User: The target is a DUF1436 family protein from Burkholderia.

Target sequence: MSDVKPWRGAAIYRNQDFIFIGTQSGYRVSIADPDGGSYFLDADADDETLGRCLNDALLKSRFITPQQRAENQLFFDFRLVGENYKKWVDGLLTRFGYKTKQALFKKMILCHAKVVDGVLTLDPNRHDKLEAWEGLGDDAKVILPFESPEAEIGAALRVALDRCIP

Starting nanobody, numbered sequentially along the chain: EVQLVESGGGLVQPGGSLRLSCAASGFLLEFYLNSWVRQAPGKGLEWIGEIDNDGSTDYNPSLKSLVTISRDNSKNTLYLQMNSLRAEDTATYYCTALNIKGPFSFGFKYYWGQGTTVTVSS

Predicted complex (target, then binder):
């Protein structure tokens, strides 16, 4: 009844200064994985670099079932998840010299990546509130085989990122 | 102004049944992942199960046959039905709600109730 299909995930953020790619893991919810990939790239990174980092982030994604929950209790401790998000934001402010979260997120775009049954789906989003995004619907998604060459994955990601609405 | 309030706890005999309620205010449960967790005296938190936006459920395998989670969206209330209660089910029971848009979003919200105590004793 409650069988969620196994998936691998990543989140991709871009603003004028950087691209960030991070591994997402979990079961029903997608959570930033502190043991996963975490990549900062120049905003103009080439397709091969984008594809390599996204592929690595997806390969590090963990599908953590209800049977595995006890062994992974800290990963699902959402108070710690919130603290890790705050640390990530604070780190971005320091690393890139932003004075405020508004400056950091003002033109930030978000794309989700998910692999199910060997198929990579890139889901571009629109900026809804300062730190909130919404999907653009199925017509905007970019879909390709997960086993594609890294440069093709990177090109597909760039197409999806260009579809996002800041 | 956001609240989760659990109720329905109390003293119950072994073998009995009990239904706990969790009333939410300030937000709609149906847009969150809703969970029940418990903490027995001197023990760590134990996840009981969860119910998703679409009503799909998952349970701790060790409790699956004894508990049922349901949600009434018109009353904005989460329920935990517990059957065949044992002394080891004595605990404080908490409901939680998690906005599932991901931890890299300002929309990430995680709420806990204050808990309701269930004591299983003859």
């Amino acid at each position: 009844m409650s069988d969620v299909k196994p998936w691998r995930g990543a989140a991709i953020y871009r603003n004028q200064d950087f691209i960030f790619i991070g591994t997402q893991s979990g079961y029903r919810v997608s959570i930033a994985d502190p043991d996963g990939g975490s990549y900062f790239l120049d905003a103009d990174a080439d397709d091969e670099t984008l594809g390599r980092c996204l592929n690595d982030a997806l390969l590090k994604s963990r599908f953590i079932t209800p049977q595995q929950r006890a062994e992974n209790q800290l990963f699902f401790d959402f108070r710690l998840v919130g603290e890790n998000y705050k640390k990530w934001v604070d780190g971005l402010l320091t690393r890139f010299g932003y004075k405020t979260k508004q400056a950091l997120f003002k033109k930030m775009i978000l794309c989700h990546a998910k692999v199910v049954d060997g198929v990579l789906t890139l889901d571009p989003n629109r900026h809804d509130k300062l730190e909130a995004w919404e999907g653009l619907g199925d017509d905007a998604k970019v879909i390709l085989p997960f086993e594609s060459p890294e440069a093709e994955i990177g090109a597909a990601l760039r197409v999806a990122l260009d579809r996002c609405i800041p | 102004e956001v609240q989760l309030v659990e109720s329905g706890g109390g003293l119950v005999q072994p073998g009995g049944s009990l239904r706990l309620s969790c009333a939410a205010s300030g937000f709609l449960l149906e847009f969150y992942l809703n969970s029940w967790v418990r903490q027995a005296p001197g023990k760590g938190l134990e996840w009981i199960g969860e119910i998703d936006n679409d009503g799909s459920t998952d349970y701790n395998p060790s409790l699956k046959s004894l508990v049922t989670i349901s949600r009434d969206n018109s009353k904005n209330t989460l329920y935990l039905q517990m059957n065949s209660l044992r002394a080891e089910d004595t605990a404080t029971y908490y409901c939680t709600a998690l906005n599932i848009k991901g931890p890299f979003s300002f929309g990430f919200k995680y709420y806990w109730g204050q808990g309701t105590t269930v004591t299983v004793s003859s």

Reply: Every structure here, and every gain, loss or neutral effect, is a computational estimate rather than a measurement.

User: How would you characterise the impact of G102R on the bound state?

Reply: It is predicted to stabilise it. In the binder's CDR3, G102 only grazes target S30, whereas arginine reaches target D128 and forms a salt bridge, the likely source of the gain. Binder L33 also picks up target R28. This design becomes the parent.

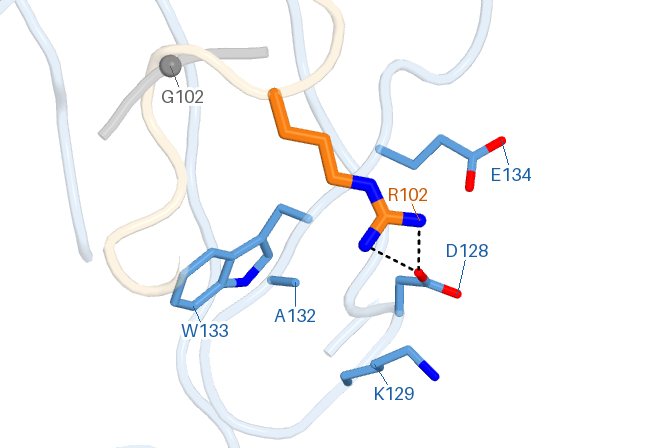
G102R near target D128 and K129, with the old binder laid onto the new pose, the old side chain gray, the new one orange and target residues blue. Only one of the repeated predictions is pictured each time, with dashes for its possible hydrogen bonds; the text follows the consensus of the predictions, so the two can differ.

User: How does P103S+S105P+F108N change affinity for the target?

Reply: It raises the predicted affinity, and the pose shifts. In CDR3, P103 hardly touched the target, but S103 hydrogen-bonds to target H112 and pairs backbones with W133. Position 105 moves from target A132 to the aromatics Y13, Y85 and W133, a plausible seat for a proline ring. N108 gives up phenylalanine's packing against target F78 and V81. No substitution can be credited alone, and all three join G102R in the parent.

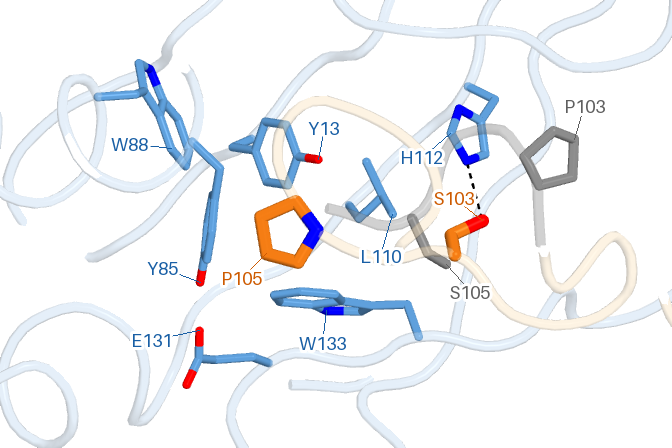
S105P and P103S near target Y13, Y85, H112 and W133, with the old binder laid onto the new pose.

User: Does L33W weaken binding?

Reply: Yes, greatly, in the prediction. This CDR1 position lies against target R28 and V29 either way, while binder D58 loses its packing with target Y27. Tryptophan may be too bulky here, though the contacts hardly explain so large a drop. L33 stays.

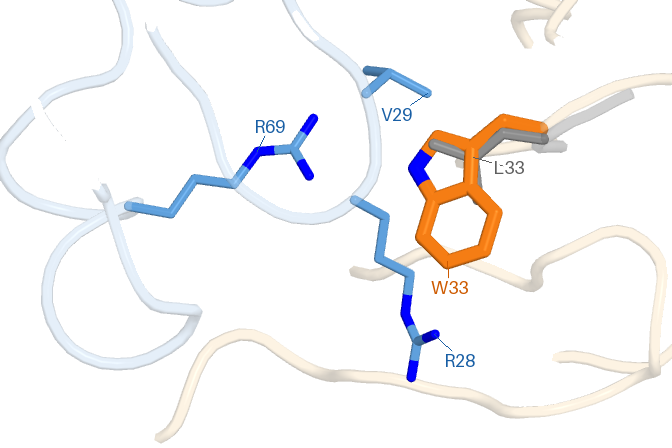
L33W beside target R28, V29 and R69.

User: Classify the effect of R102Y+F104H+Y110R on binding as increased, decreased or unchanged.

Reply: Decreased, by a large predicted margin. Y102 swaps the salt bridge for packing against target D128 and E134, and H104 leaves target A132 for Y85 and E131. At the end of CDR3, Y110 covered target I31, F78 and V81, but arginine keeps only F78, suggesting that charge suits this hydrophobic patch poorly. The parent is kept.

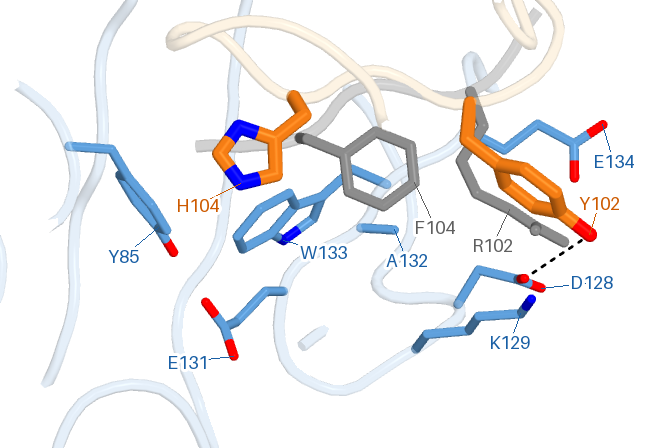
R102Y and F104H near target Y85, D128, E131 and E134.

User: Is L33V+F104T+Y110Q a gain or a loss for binding?

Reply: A predicted loss. V33 retains target R28 and V29, but T104 only brushes target A132, and Q110 keeps just a faint touch on target F78. Replacing two aromatic rings with smaller polar groups probably sacrifices useful packing. None is carried forward.

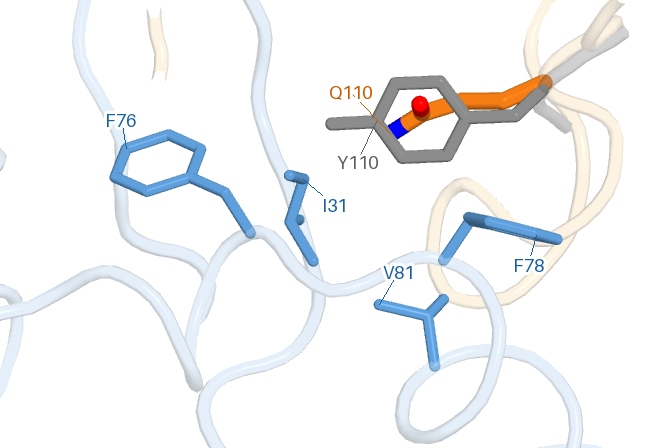
Y110Q beside target I31, F78 and V81.

User: Imagine a binder differing from the parent only by S103L+F104Y+P105A. How would its affinity compare?

Reply: Its computed affinity is lower. L103 rests on target V29, losing serine's hydrogen bonds to H112 and W133. Y104 gains a backbone hydrogen bond to target H112, but A105 keeps only W133 of proline's three aromatic partners. The losses seem to outweigh the new bond, and the parent stands.

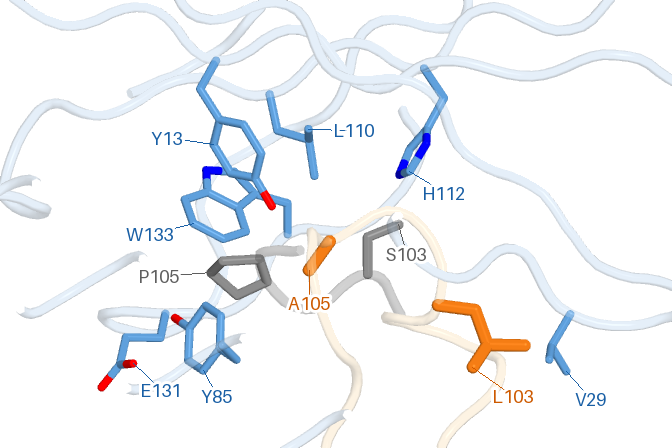
P105A and S103L near target Y13, V29, H112 and W133.

User: What does L33Y+S103T+G107P do to the bound state?

Reply: It strongly destabilises the modelled complex. Y33 keeps leucine's partners, but T103 loses all steady contact despite retaining a hydroxyl. P107 loses glycine's light contacts, and neighbouring F106 no longer packs against target A32 and N84. Proline or the branched threonine may distort CDR3, but this trial cannot separate the causes. The parent is unchanged.

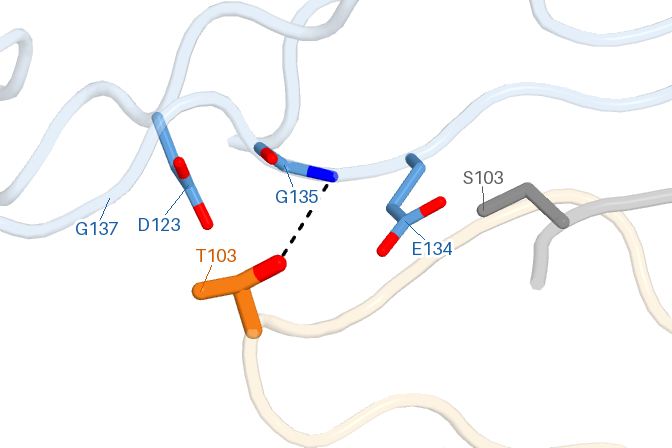
S103T with target D123 and E134, the old binder laid onto the new pose.

User: How does I100L change affinity?

Reply: It is expected to lower it. I100 in CDR3 only skims target V29, and leucine makes no lasting contact. So small a difference does not readily explain the result. I100 stays.

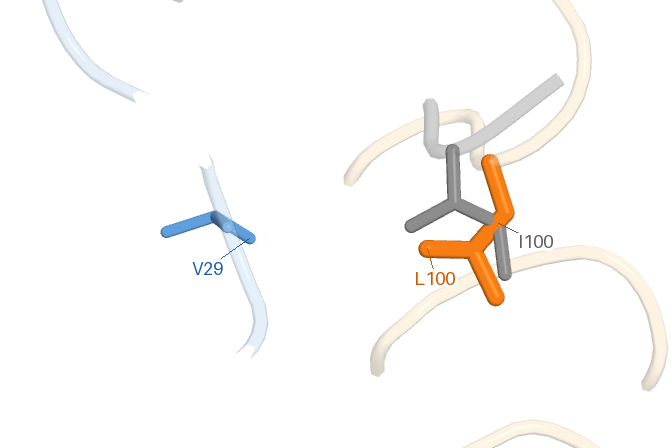
I100L near target V29.

User: Does L33Y+S103M+P105A weaken binding?

Reply: Yes, the predicted loss is large. M103 packs against target L110 and H112 and keeps the backbone bond to W133, but loses the hydrogen bond to H112. A105 actually adds contacts, including target W88 and F105. Y33 has the same partners as leucine, yet binder D58 loses target Y27, as with L33W, so bulk at 33 is again a suspect. None is kept.

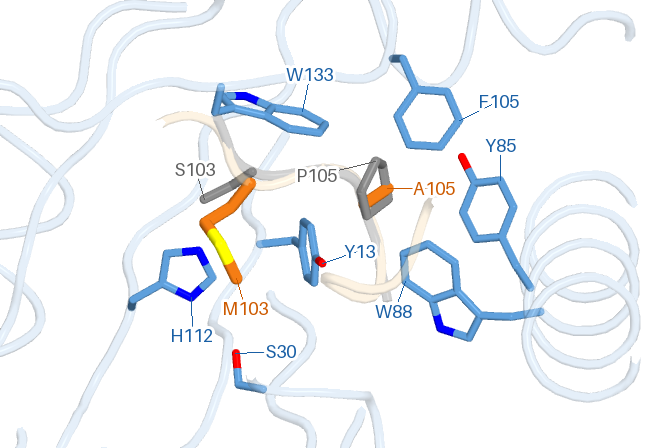
P105A and S103M among target Y13, Y85, H112 and W133.

User: Is binding increased, decreased or unchanged by F106P?

Reply: Decreased, according to the prediction. F106 in CDR3 pairs backbones with target A32 and nestles against A32, N84, Y85 and W88. Proline instead meets target Y13, Y85 and W133, with a backbone hydrogen bond to Y85, while binder P105 loses Y13. Lacking both an aromatic ring and a backbone NH, proline probably cannot anchor the loop as well. F106 stays.

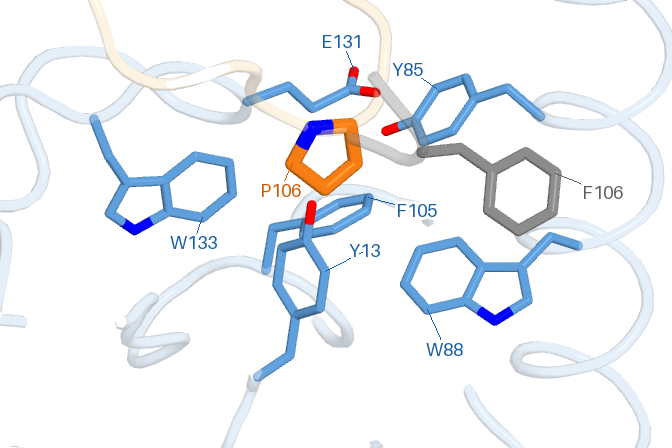
F106P near target Y13, Y85, W88 and W133, with the old binder laid onto the new pose.

User: Is N108R a gain or a loss, in your view?

Reply: A loss, as modelled. Both side chains only graze target S30 and V81, and arginine drops a faint contact with target V29 without finding a salt bridge. Binder D58 even gains a hydrogen bond to target Y27, so the contacts leave the cause unclear. N108 stays.

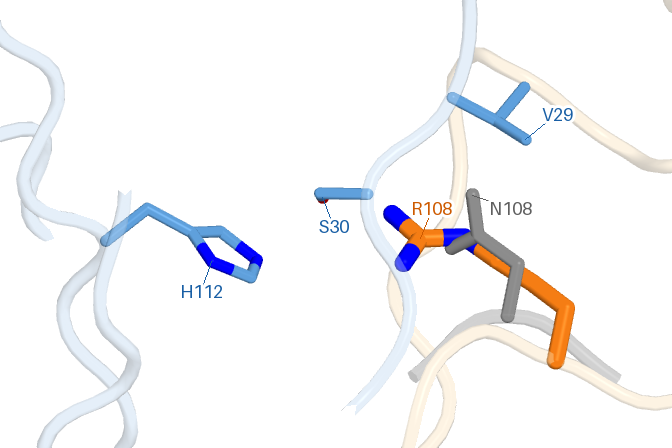
N108R near target V29, S30 and H112.

User: Suppose the parent carries L29S+F106P+Y110R. How does affinity compare?

Reply: It is predicted to be much lower. Binder position 29, in CDR1, has no stable contact before or after. P106 touches target V81 and Y85 but loses the backbone bond to A32, and R110 again holds only target F78. F106P is already unfavourable alone, and thinner packing at 110 may compound it. The parent is retained.

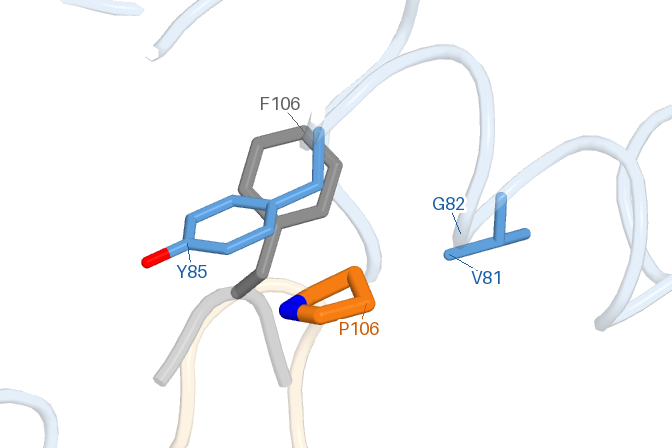
F106P near target V81 and Y85, with the old binder laid onto the new pose.

User: How would you characterise the impact of S103F+F104L+P105A on the bound state?

Reply: The computed bound state is destabilised. L104 preserves the contact with target A132, and A105 stays among the target's aromatics, adding a backbone hydrogen bond to Y13. F103 lies against target L110 and H112 but loses both of serine's hydrogen bonds, which packing may not replace. None is adopted.

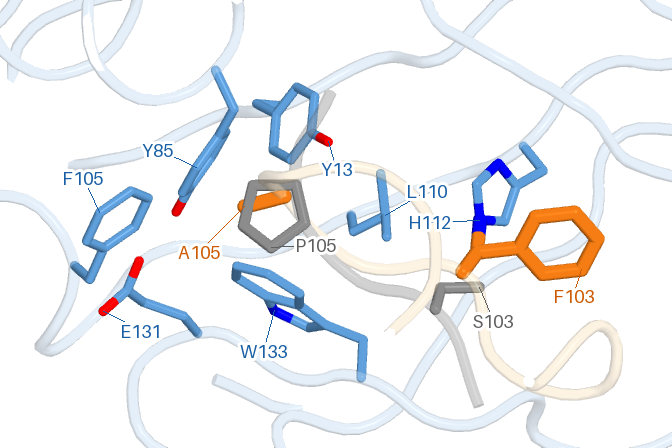
S103F and P105A near target Y13, L110, H112 and W133.

User: How does R102Y alone change affinity?

Reply: It leaves the predicted affinity about the same. Tyrosine gives up the salt bridge to target D128, but packs against D128 and E134 and removes a positive charge near target K129. These effects may cancel. That points to F104H, Y110R or the combination as the cause of the earlier large loss. The parent keeps R102.

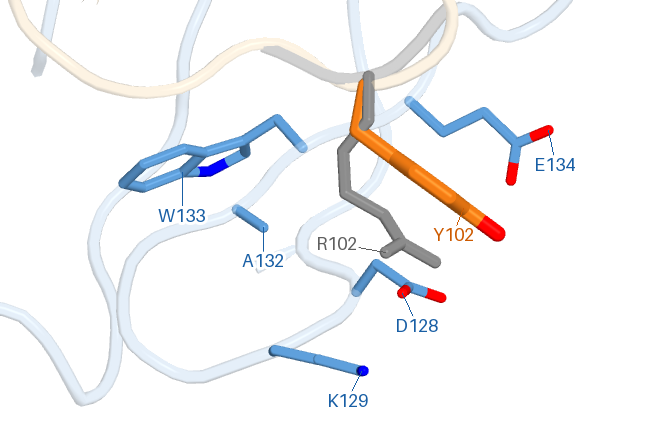
R102Y beside target D128, K129 and E134.

User: Does S56G+R102S+Y110F weaken binding?

Reply: Yes, it is predicted to. Position 56 in CDR2 is marginal to the interface either way. S102 loses the salt bridge and only brushes target W133 and E134, perhaps being too short to compensate as tyrosine does. F110 keeps target F78 but trades I31 and V81 for R79. The parent stands.

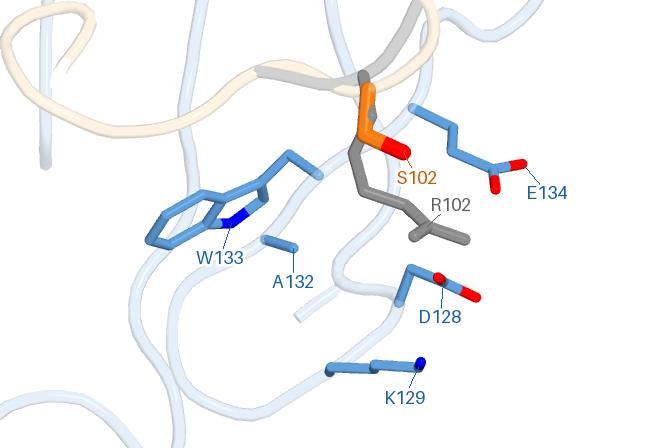
R102S near target D128, W133 and E134.

User: Classify the effect of D58L+R102W+S103M on binding.

Reply: Sharply decreased, in the model. In CDR2, L58 still lies against target Y27 and P66 but cannot form aspartate's salt bridge with R28. W102 replaces its own salt bridge with a hydrogen bond and packing at target D128, and M103 loses the hydrogen bond to target H112. Binder L33 also loses target R28 and V29. The missing polar interactions plausibly add up, and none of the substitutions is kept.

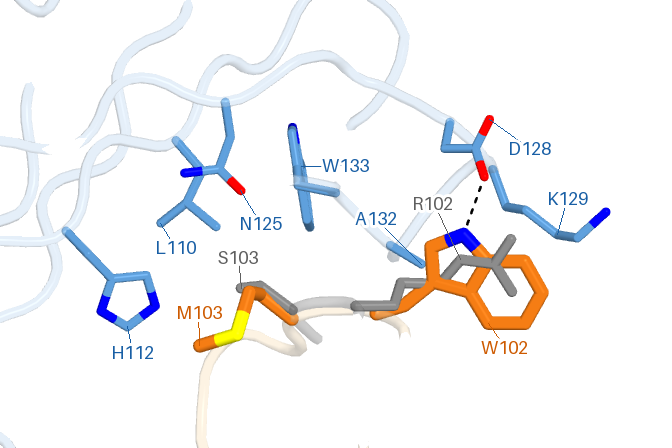
S103M and R102W near target H112, D128, K129 and W133.

User: Is D58Q+G107W+N108Y a gain or a loss?

Reply: A large predicted loss. Neutral Q58 keeps target P66 but loses Y27 and the salt bridge to R28. W107, for all its size, touches the target only lightly, as glycine did. Y108 gains packing with target Y85 and a hydrogen bond to E131, apparently too little to offset the lost charge or loop flexibility. The parent is kept.

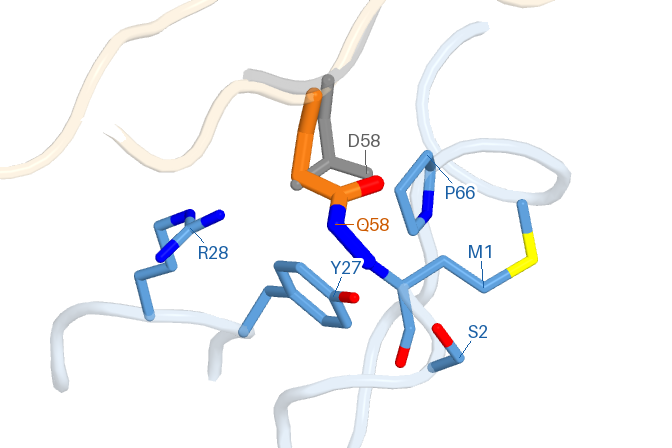
D58Q beside target Y27, R28 and P66.

User: Which design is best overall?

Reply: The one carrying G102R+P103S+S105P+F108N. It is predicted to bind far better than the start, with moderate confidence in the modelled interface.

Its sequence: EVQLVESGGGLVQPGGSLRLSCAASGFLLEFYLNSWVRQAPGKGLEWIGEIDNDGSTDYNPSLKSLVTISRDNSKNTLYLQMNSLRAEDTATYYCTALNIKRSFPFGNKYYWGQGTTVTVSS

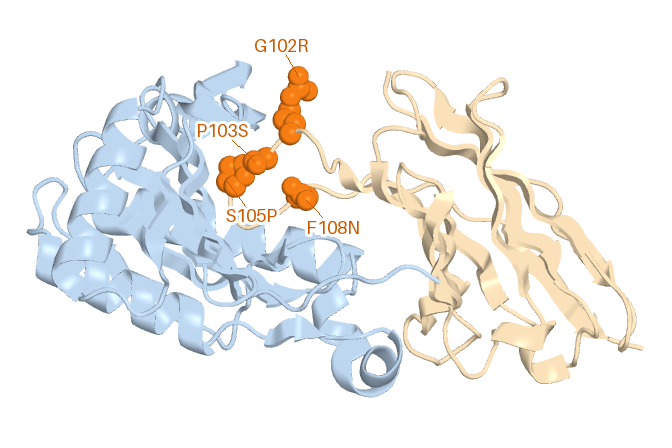
The whole final complex, with the target pale blue, the binder pale orange and side chains that differ from the start as orange spheres.

User: What does this target want from a binder?

Reply: The predictions favour a CDR3 that combines hydrogen bonds with ring packing: a small polar S103 at target H112 and W133, P105 among target Y13, Y85 and W133, an aromatic F106 at target A32, Y85 and W88, and Y110 over target I31, F78 and V81. At binder position 102, arginine and tyrosine both reach target D128 and fare similarly.

They also favour an acidic CDR2, with E50, D52 and D58 pairing with target R28, and a moderately sized L33 alongside. The framework contributes too, with W47 against target P66 and R69, L45 and W112 against target F78, and Q39 and Y94 hydrogen-bonding to target R79.

Single substitutions argue against L33W, I100L, F106P and N108R. The predictions also disfavour neutralising D58, enlarging S103 or G107, and putting arginine or glutamine at 110, though those lessons come only from combined substitutions and are less certain.